Engineer: The target is Protein yippee-like from Ustilaginomycotina, possibly a single domain of it.

Target sequence: MASSSTSASTPSPSSSSWSAMSTSSPFSSQSSSDPLPAPTLDWLPDTAPRYICADCGAHLALQDELISKSFSGRDGKAYLFSSTLNTTLGTKEDRHLLTGIHTVCDVSCKGCGKTLGWYYWKAWEQSQKYKEGKWIMEKVALCKVNAW

Starting minibinder: WRNYYRRYRRREQREILEMLFNAMENLAEEVKEDPSEEKKRQLEELLEVIENFPVDYGDDAEDQIRRAREVLRAA

Co-folded model of the target and the binder:
Amino acid sequence: MASSSTSASTPSPSSSSWSAMSTSSPFSSQSSSDPLPAPTLDWLPDTAPRYICADCGAHLALQDELISKSFSGRDGKAYLFSSTLNTTLGTKEDRHLLTGIHTVCDVSCKGCGKTLGWYYWKAWEQSQKYKEGKWIMEKVALCKVNAW
Amino acid sequence: WRNYYRRYRRREQREILEMLFNAMENLAEEVKEDPSEEKKRQLEELLEVIENFPVDYGDDAEDQIRRAREVLRAA
């Protein structure tokens, strides 16, 4: 006779088992009192040069997506990318940069929450609109992995 | 999928490059007619992005870049 319900805690019954703190079932991992499970992360091919999060190793961008290394962030050099993965976007805000007003939001690593840089939502000057839809990630937040 | 990805990348790079050159031409004209420190910084940043872009853009494009640099220097 099986318990009829399941939960991350021991008191909750399950349809055929008790709560699974252990990994004895295909469904495993955390109790209900723990933080949410780690997000599912995407992978880049091991055969392509790429950038990963310096703190947790999440794959962030192919080298081929790099547009420019000629940007500056608060902690030194910053790189402009046409595409990233395993990133999340924070709240939009307007920033007064030396090249004009831009609407940006912080970019964080999906794997560990580290702030990586910012994403350009809007460039107020026409000459700056090439930045729209692009990611800045600071060099110090990145680790380069070569395919060779 | 690598062949598909390379074709996708080439198209995307061409589109970015077209945006960059259009912005450069417009901004160089603005600096030439009514320079300001903000416009000059915008042109300098844009020229650095273009000059280091990893796509061969040929002699005519290099002449355009050279002329835009001259506008920046003279302003």
């Amino acid at each position: 006779m099986a318990s009829s319900s399941t939960s991350a805690s021991t008191p909750s019954p399950s349809s055929s088992s008790w709560s699974a703190m252990s990994t004895s079932s295909p469904f495993s991992s955390q109790s209900s009192s723990d933080p949410l499970p780690a997000p599912t992360l995407d992978w880049l091919p091991d055969t392509a040069p790429r950038y990963i999060c310096a703190d947790c190793g999440a794959h962030l961008a192919l080298q081929d997506e790099l547009i420019s290394k000629s940007f500056s962030g608060r902690d030194g050099k910053a790189y402009l990318f046409s595409s990233t993965l395993n990133t999340t976007l924070g709240t939009k805000e307007d920033r007064h940069l030396l090249t004009g007003i831009h609407t940006v939001c912080d970019v964080s690593c999906k794997g560990c929450g580290k702030t990586l840089g910012w994403y350009y939502w809007k460039a107020w000057e026409q000459s700056q609109k090439y930045k729209e839809g692009k990611w800045i990630m600071e060099k110090v937040a990145l680790c380069k992995v070569n395919a060779w | 999928w690598r062949n598909y990805y390379r074709r996708y990348r080439r198209r995307e790079q061409r589109e970015i490059l077209e945006m960059l050159f259009n912005a450069m031409e417009n901004l160089a004209e603005e600096v030439k007619e009514d320079p300001s420190e903000e416009k000059k910084r915008q042109l300098e940043e844009l020229l650095e992005v273009i000059e280091n872009f990893p796509v061969d853009y040929g002699d005519d494009a290099e002449d355009q870049i050279r002329r835009a640099r001259e506008v920046l220097r003279a302003a």

Analyst: Every structure and binding outcome here comes from a prediction model rather than a measurement.

Engineer: What does p.Lys39Leu do, in the binder's second helix?

Analyst: The modelled interaction gets weaker. Lys39 forms a salt bridge with target Glu125, which uncharged leucine cannot do. That loss is a likely cause, although the variant has no reliable pose to confirm it.

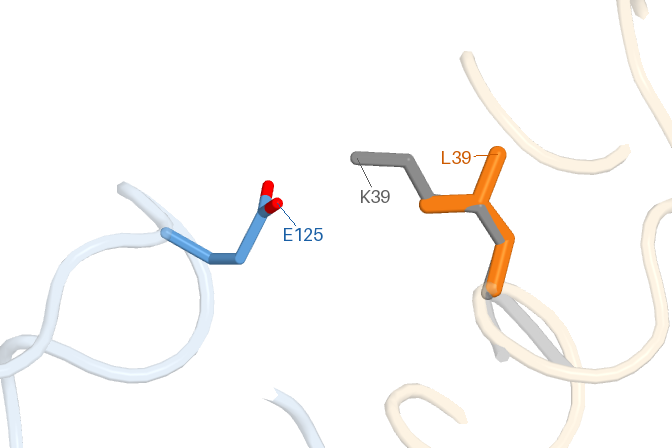
The p.Lys39Leu edit overlaid on the earlier pose near Glu125, with the old side chain gray, the new one orange and target residues blue. Each close-up shows one of several predicted models, with close polar atoms joined by dashes; the discussion ignores those that don't recur across predictions.

Engineer: And p.Glu45Pro, further along that helix?

Analyst: It is expected to reduce affinity. Glu45 rests against target Phe71, hydrogen-bonds to Tyr130 and pairs with the charge of Lys131. Proline cannot supply those polar bonds and tends to disrupt helices. Either could matter, as the variant's placement is uncertain.

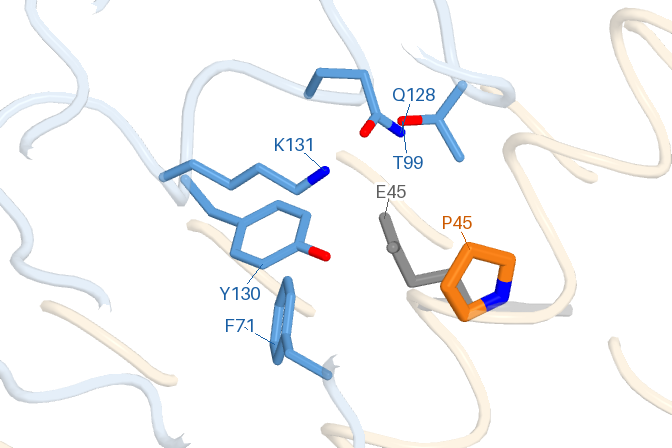
The p.Glu45Pro edit overlaid near target Phe71, Tyr130 and Lys131.

Engineer: What about p.Trp1Gln, at the binder's N-terminus?

Analyst: Predicted affinity is about the same. Trp1 lies against target Pro45, and glutamine's contacts cannot be assigned with confidence. The ring seems to contribute little, and the starting sequence remains the best design so far.

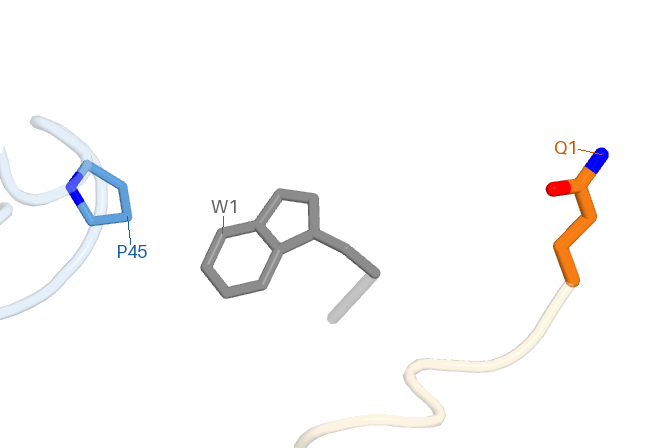
The p.Trp1Gln edit overlaid near target Pro45.

Engineer: How does p.Ala23Leu fare in the first helix?

Analyst: The modelled interface deteriorates. Ala23 only grazes target Ser127. Leucine may be too bulky for the space, though no dependable pose shows a clash.

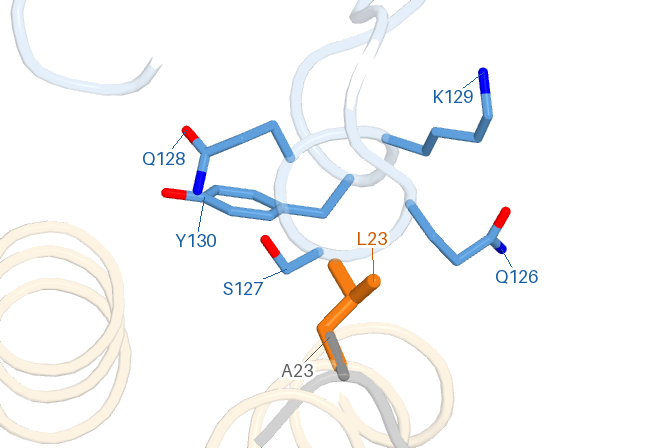
The p.Ala23Leu edit overlaid near target Ser127 and its neighbours.

Engineer: And p.Arg2Met, at the start of that helix?

Analyst: The modelled interaction weakens. Arg2 leans on target Thr47 and hydrogen-bonds to it. Methionine keeps a long side chain but lacks the charge and hydrogen-bond donors, which may matter in this design. Where the variant sits is unclear.

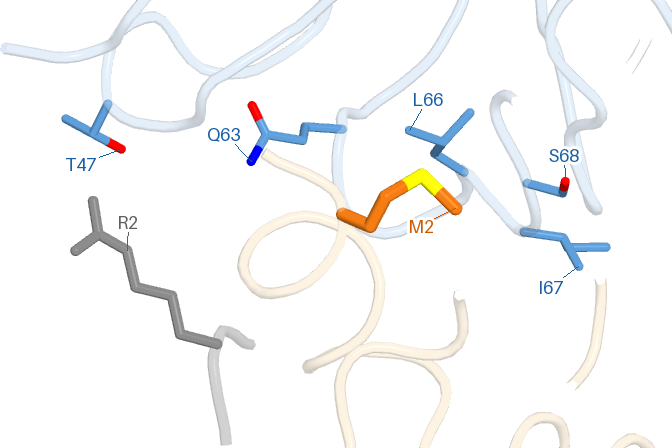
The p.Arg2Met edit overlaid near target Thr47.

Engineer: What happens with p.Lys39Gln?

Analyst: This edit is expected to reduce affinity, and it yields no trustworthy pose. Glutamine is polar, but like leucine it cannot form a salt bridge with target Glu125. Together, the two substitutions suggest that this position needs positive charge.

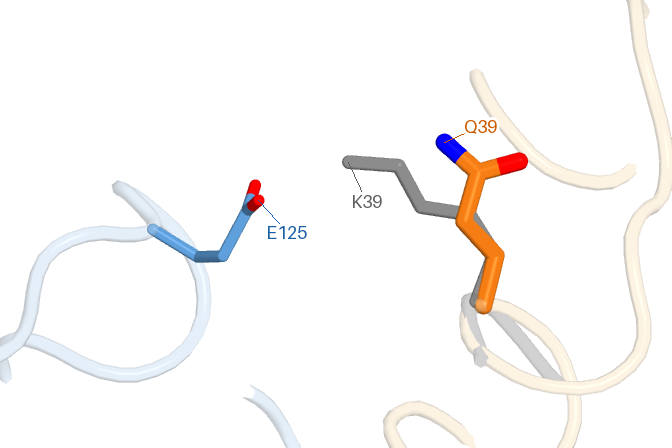
The p.Lys39Gln edit overlaid near target Glu125.

Engineer: How about p.Glu12Leu, in the first helix?

Analyst: The modelled interface deteriorates. Glu12 is close to target Glu65, so removing its charge might be expected to ease repulsion. The contacts do not explain the result, and the variant cannot be placed reliably.

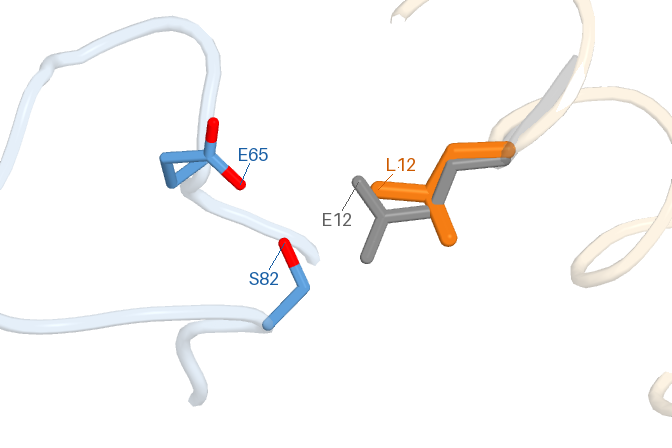
The p.Glu12Leu edit overlaid near target Glu65 and Ser82.

Engineer: And p.Arg9Tyr, a helical turn earlier?

Analyst: The modelled interaction gets weaker. Arg9 lies along target Asp64 and Glu65, forms a salt bridge with Glu65, and hydrogen-bonds to Ser82 and the Asp64 backbone. A neutral, stiffer tyrosine probably cannot reproduce that network on an acidic patch, although its own contacts are unresolved.

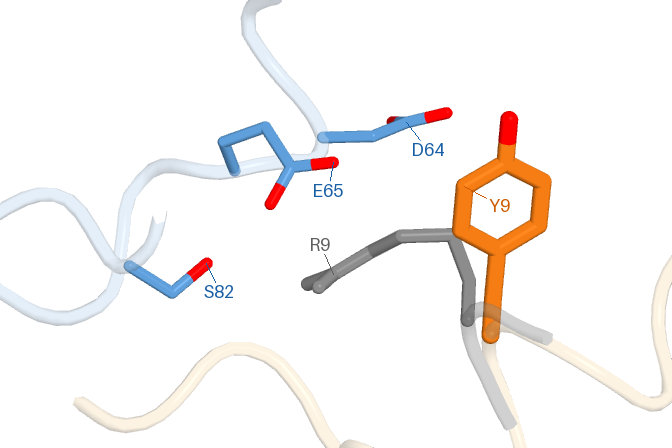
The p.Arg9Tyr edit overlaid near target Asp64, Glu65 and Ser82.

Engineer: What does p.Leu46Phe do in the second helix?

Analyst: It is expected to reduce affinity. Leu46 sits against target Tyr130. Phenylalanine could in principle pair with that ring, but it may need more room than is available. Without a credible pose, crowding remains an inference.

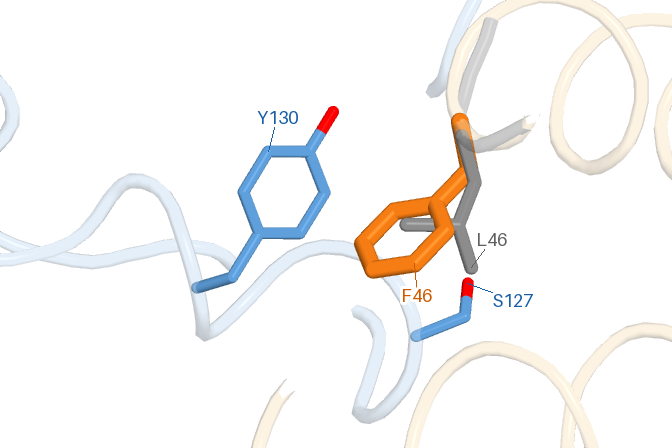
The p.Leu46Phe edit overlaid near target Ser127 and Tyr130.

Engineer: And next door, p.Glu45Asp?

Analyst: The modelled interface deteriorates, and the binder's placement is doubtful. Aspartate keeps the charge but is a carbon shorter, so it may not reach target Tyr130 and Lys131 as glutamate does. Like proline, it also suits a helix less well. Charge alone appears insufficient.

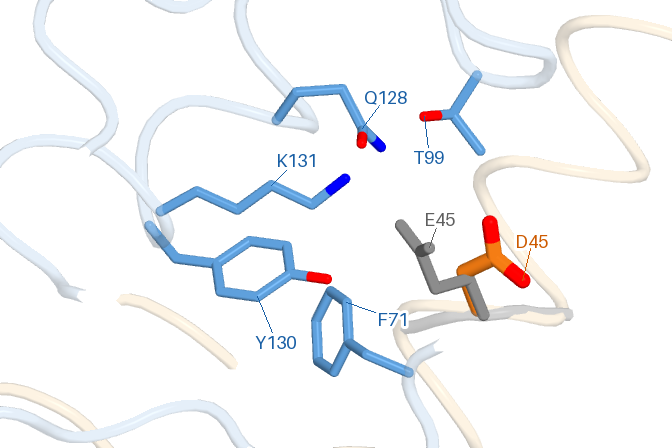
The p.Glu45Asp edit overlaid near target Phe71, Tyr130 and Lys131.

Engineer: What comes of p.Glu38Gln, early in the second helix?

Analyst: The modelled interaction gets much stronger. Glu38 hydrogen-bonds to the backbone of target Gly100 but puts a negative charge near Glu125. Gln38 instead settles against target Thr99. Binder Arg41 gains contact with target Leu98, while binder Arg2 loses its hydrogen bond to target Thr47. Relief of repulsion, with little change in side-chain size, plausibly explains the gain. This becomes the best design so far, and the edit carries forward.

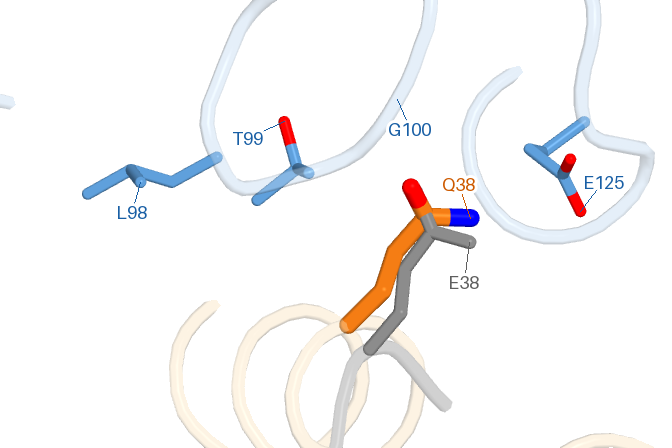
The p.Glu38Gln edit beside target Leu98, Thr99, Gly100 and Glu125.

Engineer: On that background, what does p.Ala23Ile do?

Analyst: It is expected to reduce affinity sharply. Ala23 now sits snugly against target Ser127, and the isoleucine variant has no convincing pose. With leucine also unfavorable, the likely lesson is that this close approach requires a small side chain.

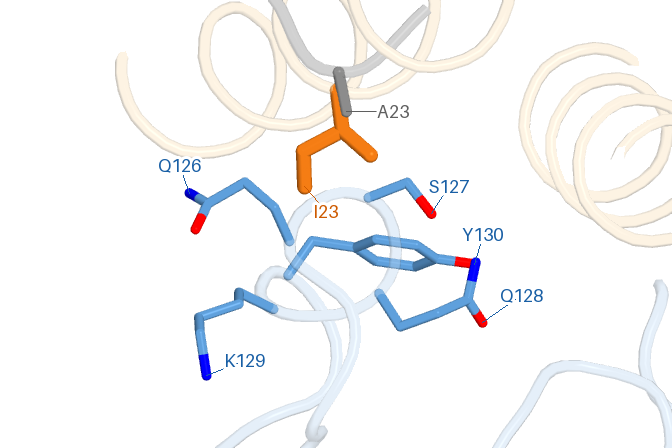
The p.Ala23Ile edit overlaid near target Ser127 and its neighbours.

Engineer: And p.Phe53Tyr, in the loop after the second helix?

Analyst: The modelled interaction is essentially unchanged. Either ring rests on target Ile67. Binder Gln42 gains a hydrogen bond to target Glu125, while target Glu65 loses its hydrogen bond with binder Tyr5 and its packing with binder Arg9. These changes may offset each other, and Phe53 stays.

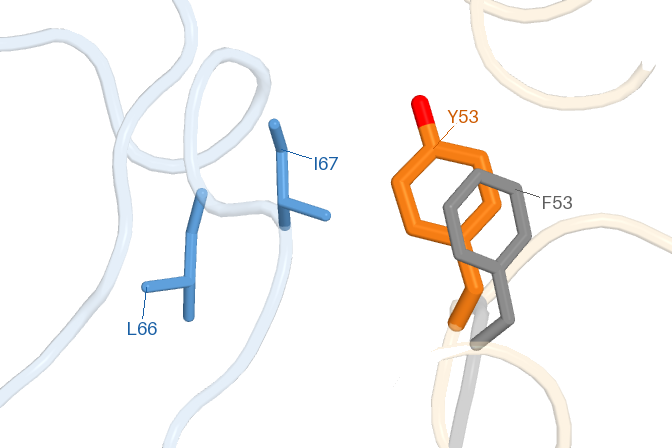
The p.Phe53Tyr edit beside target Leu66 and Ile67.

Engineer: What about p.Gln42Arg, in the second helix?

Analyst: The modelled interface deteriorates severely. Gln42 fits among target Thr99, Glu125 and Gln128, hydrogen-bonding to Ser127 and the Thr99 backbone. Arginine might seem a good partner for Glu125, but it is longer, and its side chain cannot accept hydrogen bonds as an amide can. It probably disturbs a close fit, though its position cannot be established.

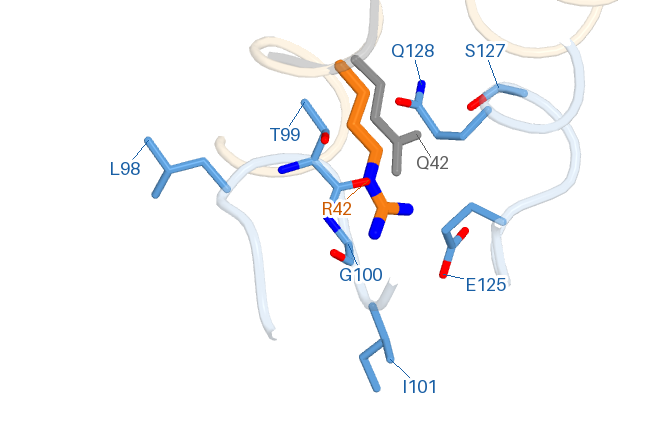
The p.Gln42Arg edit overlaid near target Thr99, Glu125, Ser127 and Gln128.

Engineer: How does p.Leu46Val turn out?

Analyst: It is expected to enhance affinity greatly. Where leucine presses on target Tyr130, valine only brushes Ser127, Gln128 and Tyr130. Binder Lys39 regains its salt bridge with target Glu125, and binder Phe53 loses contact with target Ile67. A smaller side chain may let the helix seat better, which also fits the phenylalanine result. The best design so far now carries p.Glu38Gln + p.Leu46Val.

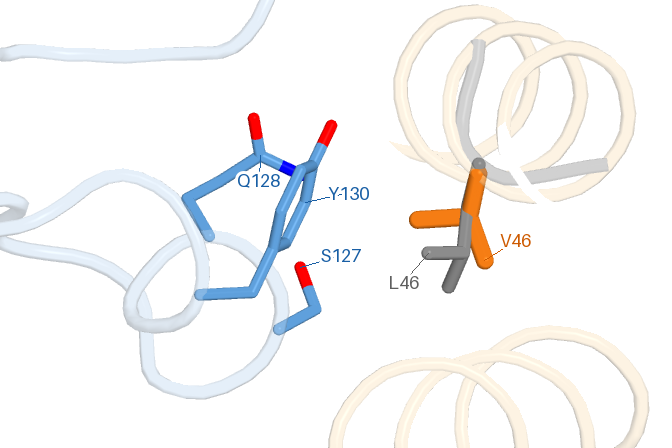
The p.Leu46Val edit beside target Ser127, Gln128 and Tyr130.

Engineer: And p.Ile16Leu, in the first helix?

Analyst: The modelled interaction gets weaker. Ile16 contacts target Ile67 and Lys134, whereas leucine keeps Ile67 but trades Lys134 for Tyr130, and the binder shifts. Binder Gln38 and Gln42 gain hydrogen bonds to target Glu125, and binder Val46 closes on target Tyr130. However, binder Val49 loses its packing against target Ser68 and Tyr130. Isoleucine's branching seems to support a better overall fit, so it stays.

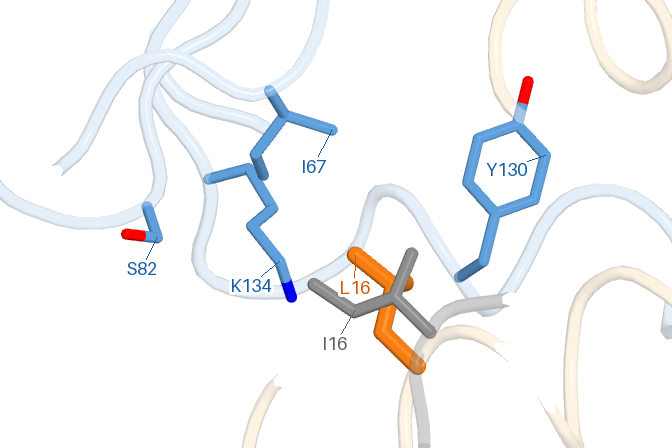
The p.Ile16Leu edit beside target Ile67, Tyr130 and Lys134.

Engineer: What does p.Arg41Ala do, in the second helix?

Analyst: Predicted affinity holds about level. Alanine touches target Leu98 just as arginine does, and binder Gln42 gains packing against target Glu125. Arginine's length and charge appear dispensable here, but removing them brings no clear benefit, so the edit is not kept.

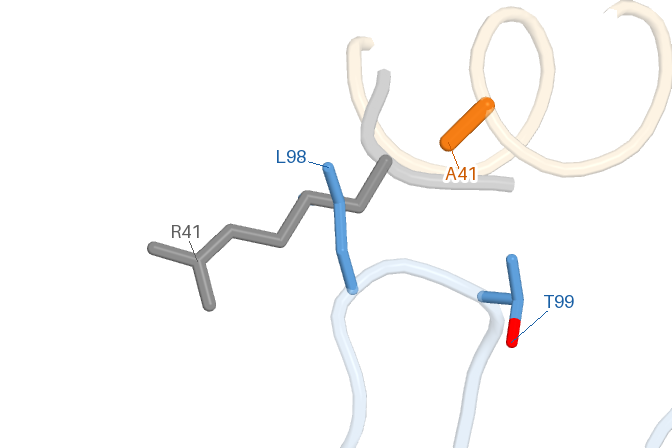
The p.Arg41Ala edit beside target Leu98 and Thr99.

Engineer: Which design is best overall?

Analyst: The one carrying p.Glu38Gln + p.Leu46Val. Its interface is confidently modelled, and its predicted binding is far stronger than that of the starting design.

Final sequence: WRNYYRRYRRREQREILEMLFNAMENLAEEVKEDPSEQKKRQLEEVLEVIENFPVDYGDDAEDQIRRAREVLRAA

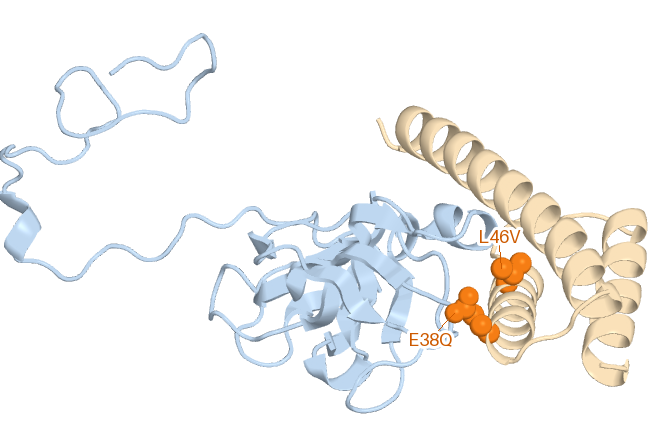
The whole final complex, with the target pale blue, the binder pale orange and the side chains that differ from the start as orange spheres.

Engineer: So what does this target want from a binder?

Analyst: The predictions favor well-placed charges: binder Arg9 facing target Glu65, binder Lys39 facing target Glu125, and a full-length glutamate at binder position 45 reaching target Tyr130 and Lys131. They favor neutral glutamine at binder positions 38 and 42, alongside target Thr99.

For packing, they favor binder Ile16 against target Ile67 and Lys134, with small side chains, Ala23 and Val46, facing the stretch from target Ser127 to Tyr130. Binder Tyr5, Met19, Leu20, Leu27 and Val49 also line the modelled interface, though no trial tests them. Binder positions 1, 41 and 53 tolerate the substitutions tried.

The predictions argue against negative charge at binder position 38, extra bulk at 23, 42 or 46, and proline or aspartate at 45. They also disfavor replacing binder Arg2, Arg9, Glu12 or Lys39 with the uncharged residues tried.